# Editing a minibinder against 5-formyltetrahydrofolate cyclo-ligase

The target was 5-formyltetrahydrofolate cyclo-ligase, an enzyme of folate metabolism, from Clostridiaceae; the sequence used may represent a single domain. Its binding site combined a short, mostly polar stretch of helix with nearby loops presenting tyrosines and aspartates.

Target sequence: MEKNTLRKVYKEKREKLDSIHKKRMDSEIENKFLNTNIYKNSKVVFIYVGMENEINTKNIIEKVLNDNKEVIVPKVEIKNKIMKAIKINSIDELKPCGYYGILEPLDFSKEIDINKIDLVIVPGLAFDKYGGRLGYGGGYYDKFLQKINYIYKLALAYDFQIIDFVPMEKHDIKVDLLITNKEIINTIK

The starting binder, a helical miniprotein of 67 residues: MAGMGPEELARKEEEVARELAEELLKAPDDKAMEVLKALAKKYGLSPKQKLQVYKEYLRRVEEREAQ

Here is the predicted structure of the unmutated complex.
Amino acid sequence: MEKNTLRKVYKEKREKLDSIHKKRMDSEIENKFLNTNIYKNSKVVFIYVGMENEINTKNIIEKVLNDNKEVIVPKVEIKNKIMKAIKINSIDELKPCGYYGILEPLDFSKEIDINKIDLVIVPGLAFDKYGGRLGYGGGYYDKFLQKINYIYKLALAYDFQIIDFVPMEKHDIKVDLLITNKEIINTIK
Amino acid sequence: MAGMGPEELARKEEEVARELAEELLKAPDDKAMEVLKALAKKYGLSPKQKLQVYKEYLRRVEEREAQ
Repeated sequence: MEKNTLRKVYKEKREKLDSIHKKRMDSEIENKFLNTNIYKNSKVVFIYVGMENEINTKNIIEKVLNDNKEVIVPKVEIKNKIMKAIKINSIDELKPCGYYGILEPLDFSKEIDINKIDLVIVPGLAFDKYGGRLGYGGGYYDKFLQKINYIYKLALAYDFQIIDFVPMEKHDIKVDLLITNKEIINTIK
Repeated sequence: MAGMGPEELARKEEEVARELAEELLKAPDDKAMEVLKALAKKYGLSPKQKLQVYKEYLRRVEEREAQ
């Protein structure tokens, strides 16, 4: 199945998730993540800011900050089409000034050296147990992840986002761990 | 290194990962990342080697907790 066809299917599945089930599943994912050894060991965490239909990462961001860890979020530099890694000290620094109204910091002044990141939490529409990831199609995350290929990467996902096979191109970056509302999956080599 | 084939190089990297993961297991769990960074600097580990050590460590911690 082509990537664009899969993207349409899994965008629709996410949009159909009602608020009660979404809230419960978001909470289950958050709890599982916060109890992992990868979280406990991490000091500098790169994490996306979930949009309306995505997993709610705002509570995770607040917890990471309260645990005296550093939170790094993406900001797209539109002119050069580059995703940059920006440190925040508070959720209140996130404003709807980004591309398509994405919550992000106002500027690039707190950009960090990406080699300081020790955990990357990646978004996606679907994942497989081999670490395949189906992104949104813009390529910004794939390009960014290639720069930090050797940093531990995990995905947060609803159980219905785990599929048998994600079509992967040669340079697509795989994830090391999948955390769902139902289970934690170590991806297979 | 120049004369080593991809398969033999991978095998040696796995041995290093197992050995250094053993060292990491001796540290308190909440200090593992600090110890990993120190080991990477001490032994000149590449970013790839550092990740391999970390993944082996996490695998062993998971095994320990499952017992």

All the structures and binding outcomes described here were computed, and none was measured.

At the outset, the binder's third helix made most of the contacts. Its Pro47, Lys48 and Leu51 lay against the target's Tyr150, while Leu51, Tyr54, Lys55 and Leu58 gathered around the target's Tyr152. Lys55 also formed a salt bridge with the target's Asp176, and the far end of the helix reached the target's Asn37. From the binder's second helix, Met33 rested on the target's Asn41 and Asp118.

A script chose the edits, all in the binder. Each candidate was built from the incumbent, the best design so far, and compared with it.

## Along the third helix

The first candidate changed Val61 to Ala and Arg64 to Ala, and was a poorer predicted binder. Val61 had rested against the target's Asn37, which the smaller alanine only grazed. Position 64 had no lasting contact before or after. The thinner packing may have cost something, but so might the loss of an arginine that could have supported the binder's own helix. The starting design remained the incumbent.

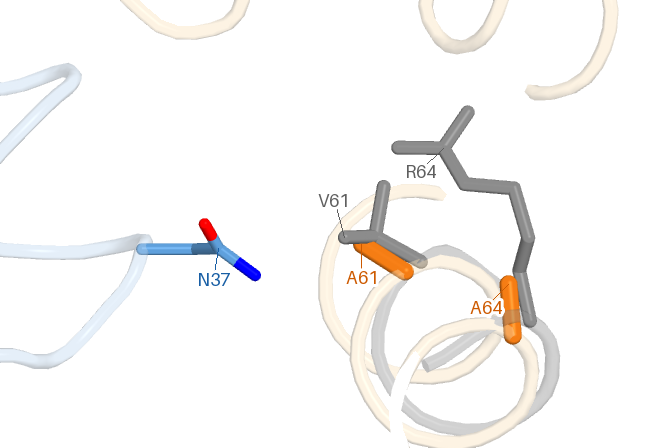
Val61 to Ala and Arg64 to Ala near the target's Asn37, with old side chains in gray, new ones in orange and target residues in blue. Here and below, any dashes link polar atoms that lie close in one sampled model; the description keeps to bonds found in a majority of the models.

With Leu51 to Ile and Glu65 to Asp, computed binding fell sharply. The candidate could not be placed on the target with confidence, leaving no new contacts to examine. Leu51 had sat against the target's Tyr150 and Tyr152, and Glu65 had hydrogen-bonded to its Asn37. Isoleucine branches closer to the backbone and aspartate is a carbon shorter, so either could have spoiled the fit. Neither was kept.

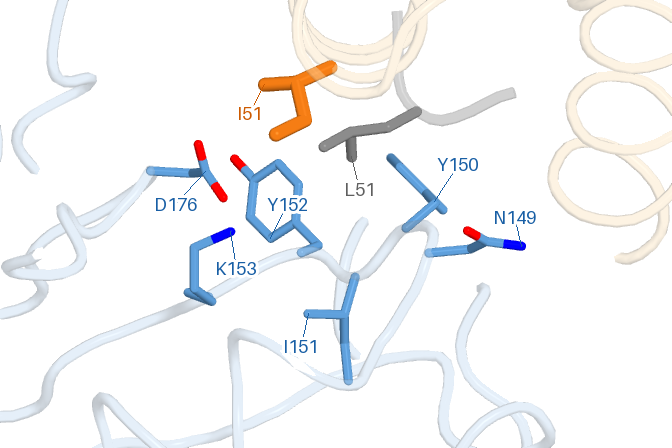
Leu51 to Ile beside the target's Tyr150, Ile151, Tyr152 and Asp176.

Glu34 to Tyr, together with Glu65 to Arg, brought a large predicted loss and was discarded. No dependable binding position emerged. Glu34 had made no persistent contact, which put more suspicion on position 65, where a long, positive side chain replaced the carboxylate that had bonded to the target's Asn37. An effect of the new tyrosine could not be excluded.

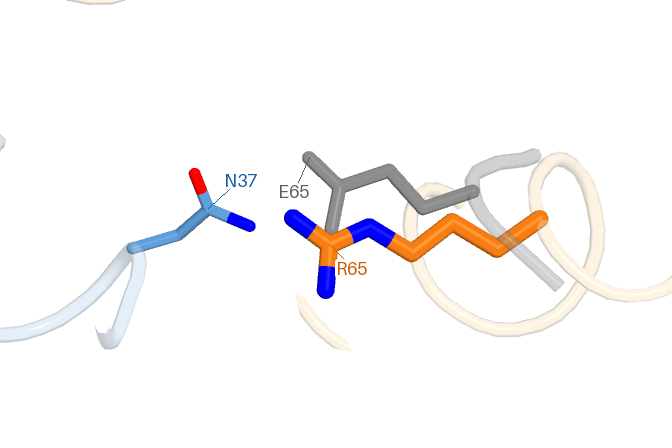
Glu65 to Arg near the target's Asn37, with the candidate laid onto the earlier design's pose.

## Met33, Leu51 and the margins of the site

The next candidate carried Met33 to Thr and Glu34 to Gln. The modelled interaction got much weaker, its geometry became uncertain, and the incumbent stayed. Methionine's long, flexible side chain had stretched across the target's Asn41 and Asp118, and a short, branched threonine probably could not cover that surface. The accompanying loss of charge at position 34 might also have mattered.

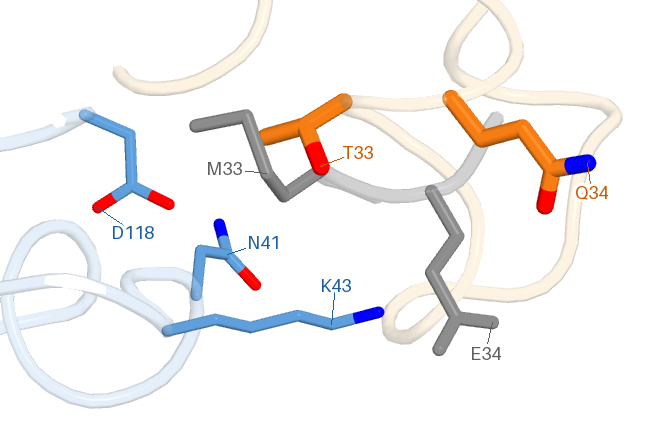
Met33 to Thr and Glu34 to Gln, with the target's Asn41, Lys43 and Asp118.

Changing Leu51 to Ser and Glu62 to Lys made a far poorer predicted binder, which was dropped. It had no reliable placement on the target. Serine offered little to replace leucine's hydrophobic contact with the target's Tyr150 and Tyr152, whereas Glu62 had held no regular contact, so position 51 seemed the likelier cause.

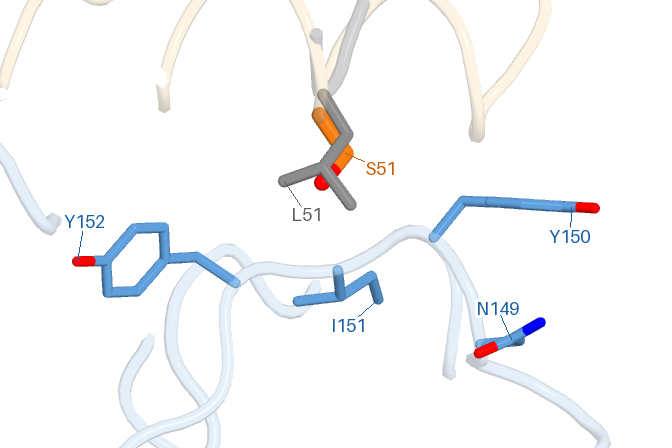
Leu51 to Ser by the target's Tyr150, Ile151 and Tyr152, with the candidate superimposed on the earlier design's pose.

When Asp29 to Glu was paired with Glu62 to Lys, computed binding was essentially unchanged. Asp29, in a binder loop, had only brushed the target's Asn41; the longer glutamate hydrogen-bonded to its Asn37 and lay against its Lys40. Lys62 skimmed the target's Ile184 and Asn186, and the binder's Tyr54 picked up contact with Asn41. These additions brought no net benefit and were not kept. Lysine was evidently tolerable at 62 here, which strengthened the case against Ser51.

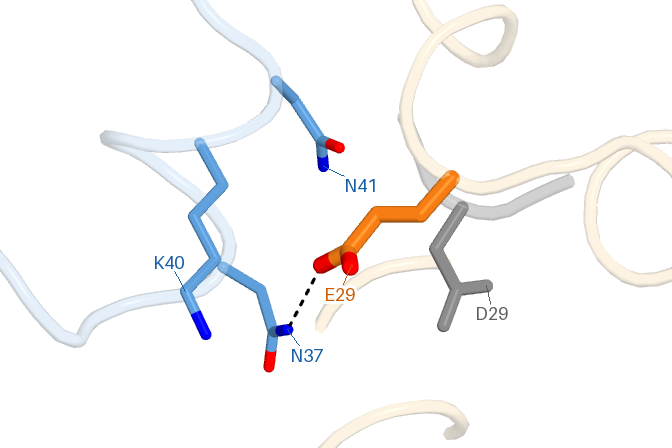
Asp29 to Glu among the target's Asn37, Lys40 and Asn41.

A candidate with Met33 to Arg and Pro47 to Ile ranked far worse and was set aside. One might have expected arginine to pair with the target's Asp118, but no credible complex was obtained. Repulsion from the target's nearby Lys43 was one possibility. Another was that isoleucine disturbed the early part of the third helix, where the rigid proline had met the target's Tyr150.

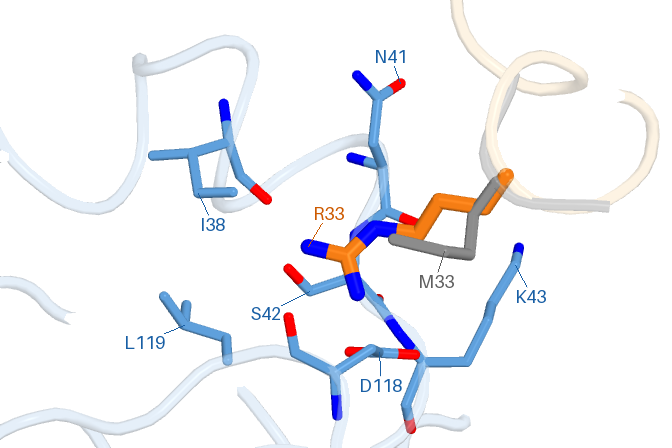
Met33 to Arg near the target's Asn41, Lys43 and Asp118, with the candidate placed in the earlier design's pose.

## Around the target's Asn37 and Asn41

Leu58 to Tyr came with Glu65 to Asp, and computed binding went down steeply. The prediction gave no trustworthy arrangement of the two proteins, and the edits were rejected. Leu58 had nestled among the target's Asn37, Ile38 and Tyr152, perhaps too tight a space for an aromatic ring. Yet every candidate that altered Glu65 had now suffered a large predicted loss, so the tyrosine could not be blamed alone.

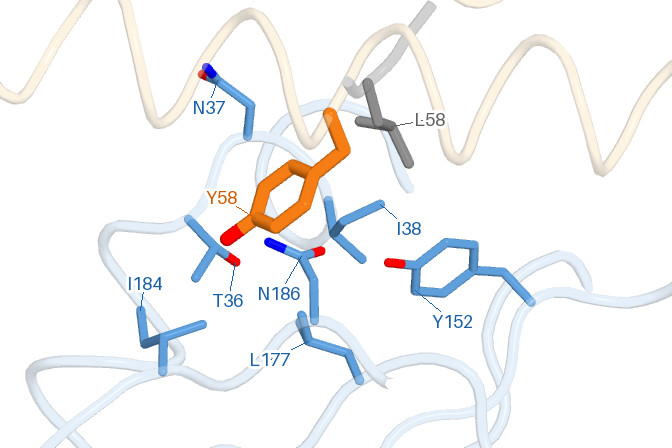
Leu58 to Tyr surrounded by the target's Asn37, Ile38, Tyr152 and Leu177.

Tyr57 to Phe and Glu62 to Asp gave a predicted gain, and this candidate became the incumbent. Tyr57 had scarcely met the target's Asn41, but phenylalanine, the same ring without its hydroxyl, settled against it, as did the binder's Tyr54. Asp62 hydrogen-bonded to the target's Asn37, where the longer glutamate had found no steady partner. The pattern suggested that aromatic packing suited one asparagine and a short hydrogen-bond acceptor the other, though the credit could not be divided.

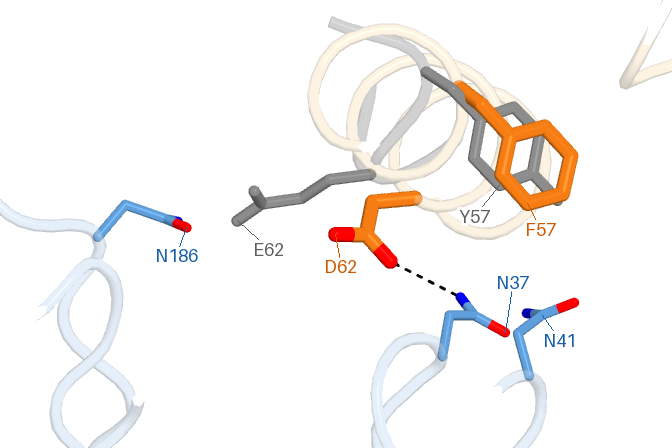
Glu62 to Asp and Tyr57 to Phe, with the target's Asn37, Asn41 and Asn186.

On that background, Lys12 to Tyr and Leu51 to Tyr ranked worse and were not carried forward. Leu51 had by then been touching the target's Tyr150, Ile151 and Tyr152. Tyr51 kept Tyr150 and Ile151 and hydrogen-bonded to Asp176, but gave up Tyr152. Position 12, in the binder's first helix, had no sustained target contact with either side chain. The predicted loss could have come from losing Tyr152 or from an indirect effect of Tyr12.

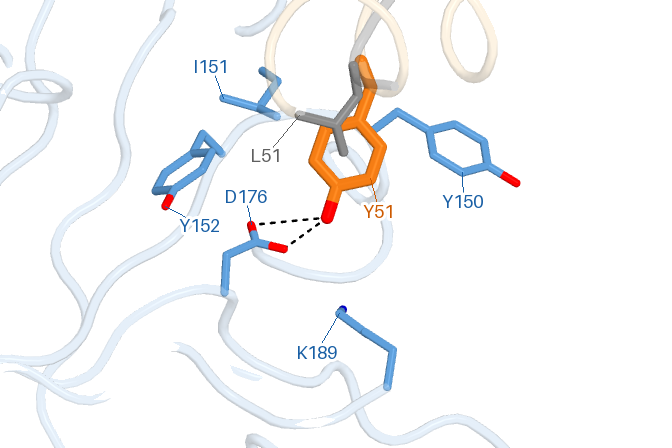
Leu51 to Tyr beside the target's Tyr150, Ile151, Tyr152 and Asp176.

The combination of Asp30 to Trp and Val61 to Leu left the modelled interaction about as strong as before. The backbone of Asp30 had hydrogen-bonded to the target's Lys43, which tryptophan touched only lightly. Leucine met the target's Asn37 much as valine had. Extra bulk appeared to add little at either place, and the incumbent stood.

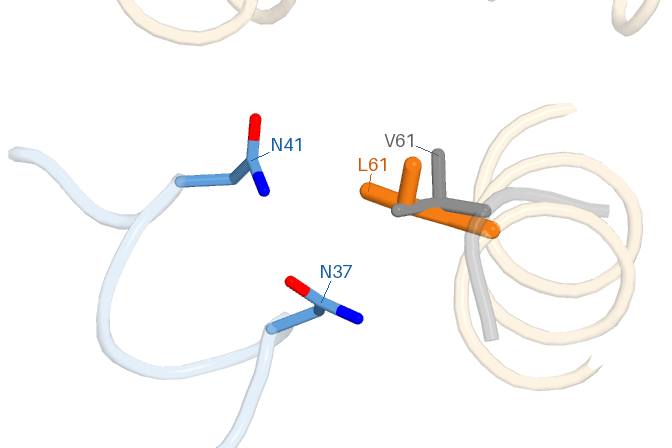
Val61 to Leu next to the target's Asn37 and Asn41.

## The loop, the second helix and the central aromatics

Asp30 to Gly and Glu34 to Asp produced a better predicted binder, and both edits were carried forward. Gly30 lost the backbone hydrogen bond to the target's Lys43 and kept only a faint contact. Asp34 just reached that lysine, which Glu34 had not consistently done. These contacts did not explain the gain. Glycine may have let the loop adopt a more comfortable backbone shape.

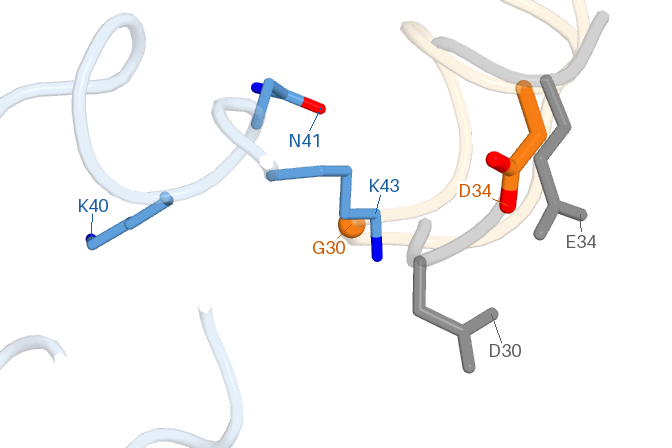
Asp30 to Gly and Glu34 to Asp near the target's Lys40, Asn41 and Lys43.

The next candidate combined Leu51 to Tyr with Val61 to Ala. Computed binding went up, making it the new incumbent. This time Tyr51 preserved leucine's contacts with the target's Tyr150, Ile151 and Tyr152, while also lying against Asp176 and hydrogen-bonding to it. A ring tipped with a hydroxyl plausibly suited an aromatic patch with an acid at its edge. Ala61 again had only a glancing contact with the target's Asn37, and the backbones of the binder's Gly30, Lys31 and Ala32 gained hydrogen bonds to the target's Asn41.

Each edit had earlier been part of a poorer predicted binder. Their effects may therefore have depended on the surrounding design, or their former companions, Tyr12 and Ala64, may have been the liabilities.

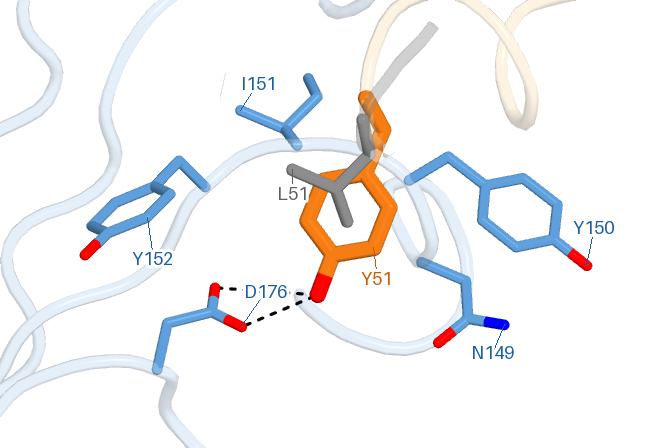
Leu51 to Tyr with the target's Tyr150, Ile151, Tyr152 and Asp176.

Tyr54 to Leu and Lys55 to Ile made no appreciable difference to predicted binding, so the incumbent was retained. Tyr54 had lain against the target's Ile38 and Asn41 and hydrogen-bonded to Ser42, including its backbone; leucine touched Ile38 and Tyr152 instead. Ile55 kept the target's Tyr152 and added Ile188, losing the salt bridge to Asp176 but also an awkward closeness to the positive Lys189. Elsewhere, the binder's Gly30 let go of Asn41, Met33 of Lys43 and Tyr51 of Ile151. Hydrophobic packing and reduced repulsion may have offset these losses.

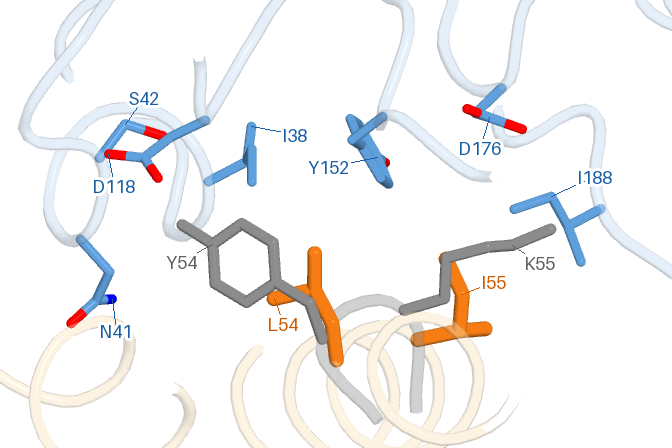
Tyr54 to Leu and Lys55 to Ile among the target's Ile38, Ser42, Tyr152, Asp176 and Ile188.

With Gly30 to Pro and Asp62 to Gly, the candidate ranked far worse and was not kept. Where it would sit on the target became unclear. Proline restricts the backbone and lacks an amide hydrogen, so it could have disrupted the loop's bonding to the target's Asn41. Glycine at 62 removed the side chain that had bonded to the target's Asn37 and may have loosened the helix.

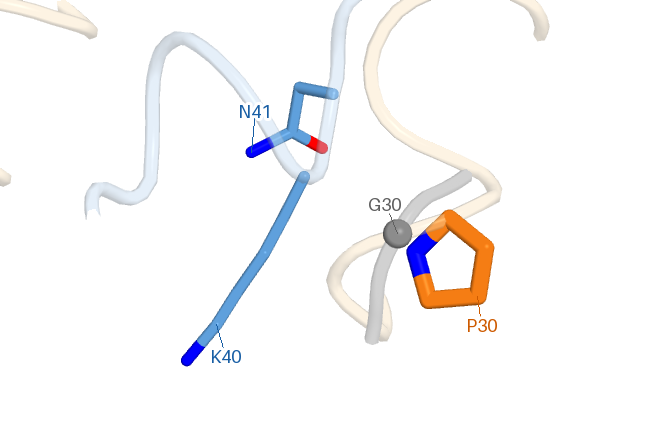
Gly30 to Pro beside the target's Lys40 and Asn41.

Editing the binder's Lys37 to Gln and Ala61 to Ser weakened the modelled interaction, leaving the incumbent in place. Lys37 had formed a salt bridge with the target's Asp118, and neutral glutamine found no stable partner. Ser61 made fuller contact with the target's Asn37, but the binder's Gly30 and Lys31 lost their backbone bonds to the target's Asn41, and Ala32 lost its packing there. The salt bridge may have helped hold the second helix and its loop in position, although serine's part was not tested separately.

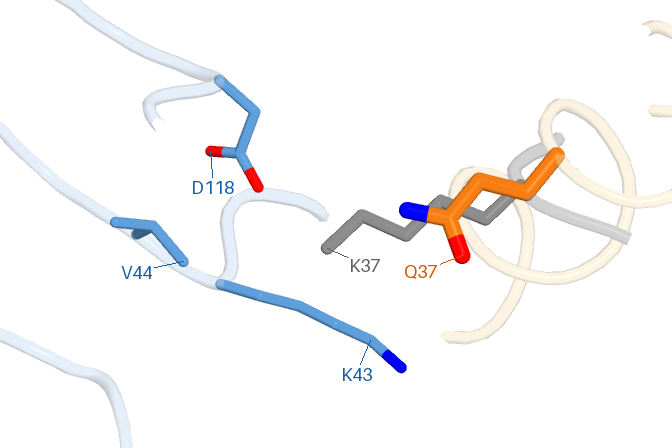
The binder's Lys37 to Gln near the target's Lys43, Val44 and Asp118.

## What the target wants from a binder

The best design overall was the one produced by Leu51 to Tyr and Val61 to Ala, which also inherited Tyr57 to Phe, Glu62 to Asp, Asp30 to Gly and Glu34 to Asp. It was a far better predicted binder than the starting design, and its interface was modelled with confidence.

Its sequence: MAGMGPEELARKEEEVARELAEELLKAPDGKAMDVLKALAKKYGLSPKQKYQVYKEFLRRADEREAQ

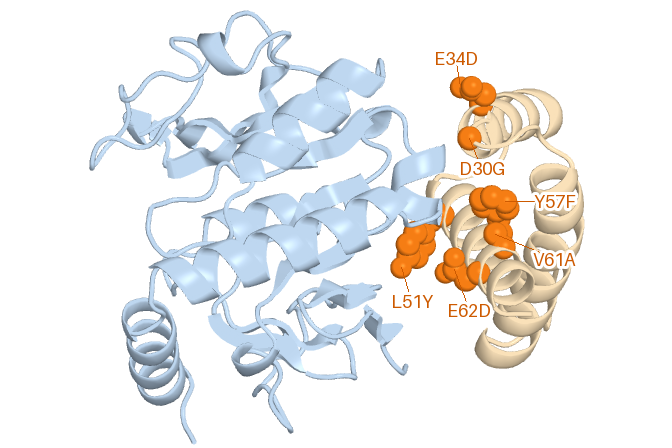
The whole final complex, with the target in pale blue, the binder in pale orange and side chains that differ from the start as orange spheres.

The predictions favored a third helix that covered the target's Tyr150, Tyr152 and Ile38. That meant Pro47 and Lys48 against Tyr150, leucine at 58, and leucine or tyrosine at 51, with tyrosine able to reach Asp176 as well. Positions 54 and 55 accepted either tyrosine and lysine or a hydrophobic pair.

At the target's asparagines, the favored binder offered Asp62 and Glu65 as hydrogen-bond partners for Asn37, and Phe57 and the backbone of residues 30 to 32 for Asn41. Position 61 accommodated alanine, valine or leucine, depending on the background. On the second helix, Met33 lay across the target's Lys43 and Asp118, while Asp34 formed a salt bridge with Lys43 and Lys37 with Asp118.

The predictions argued against replacing the binder's Met33 or Glu65, removing the charge of Lys37, placing serine or isoleucine at 51 or tyrosine at 58, and combining proline at 30 with glycine at 62. Because the edits always came in pairs, each of these cautions remained an inference about the individual residue.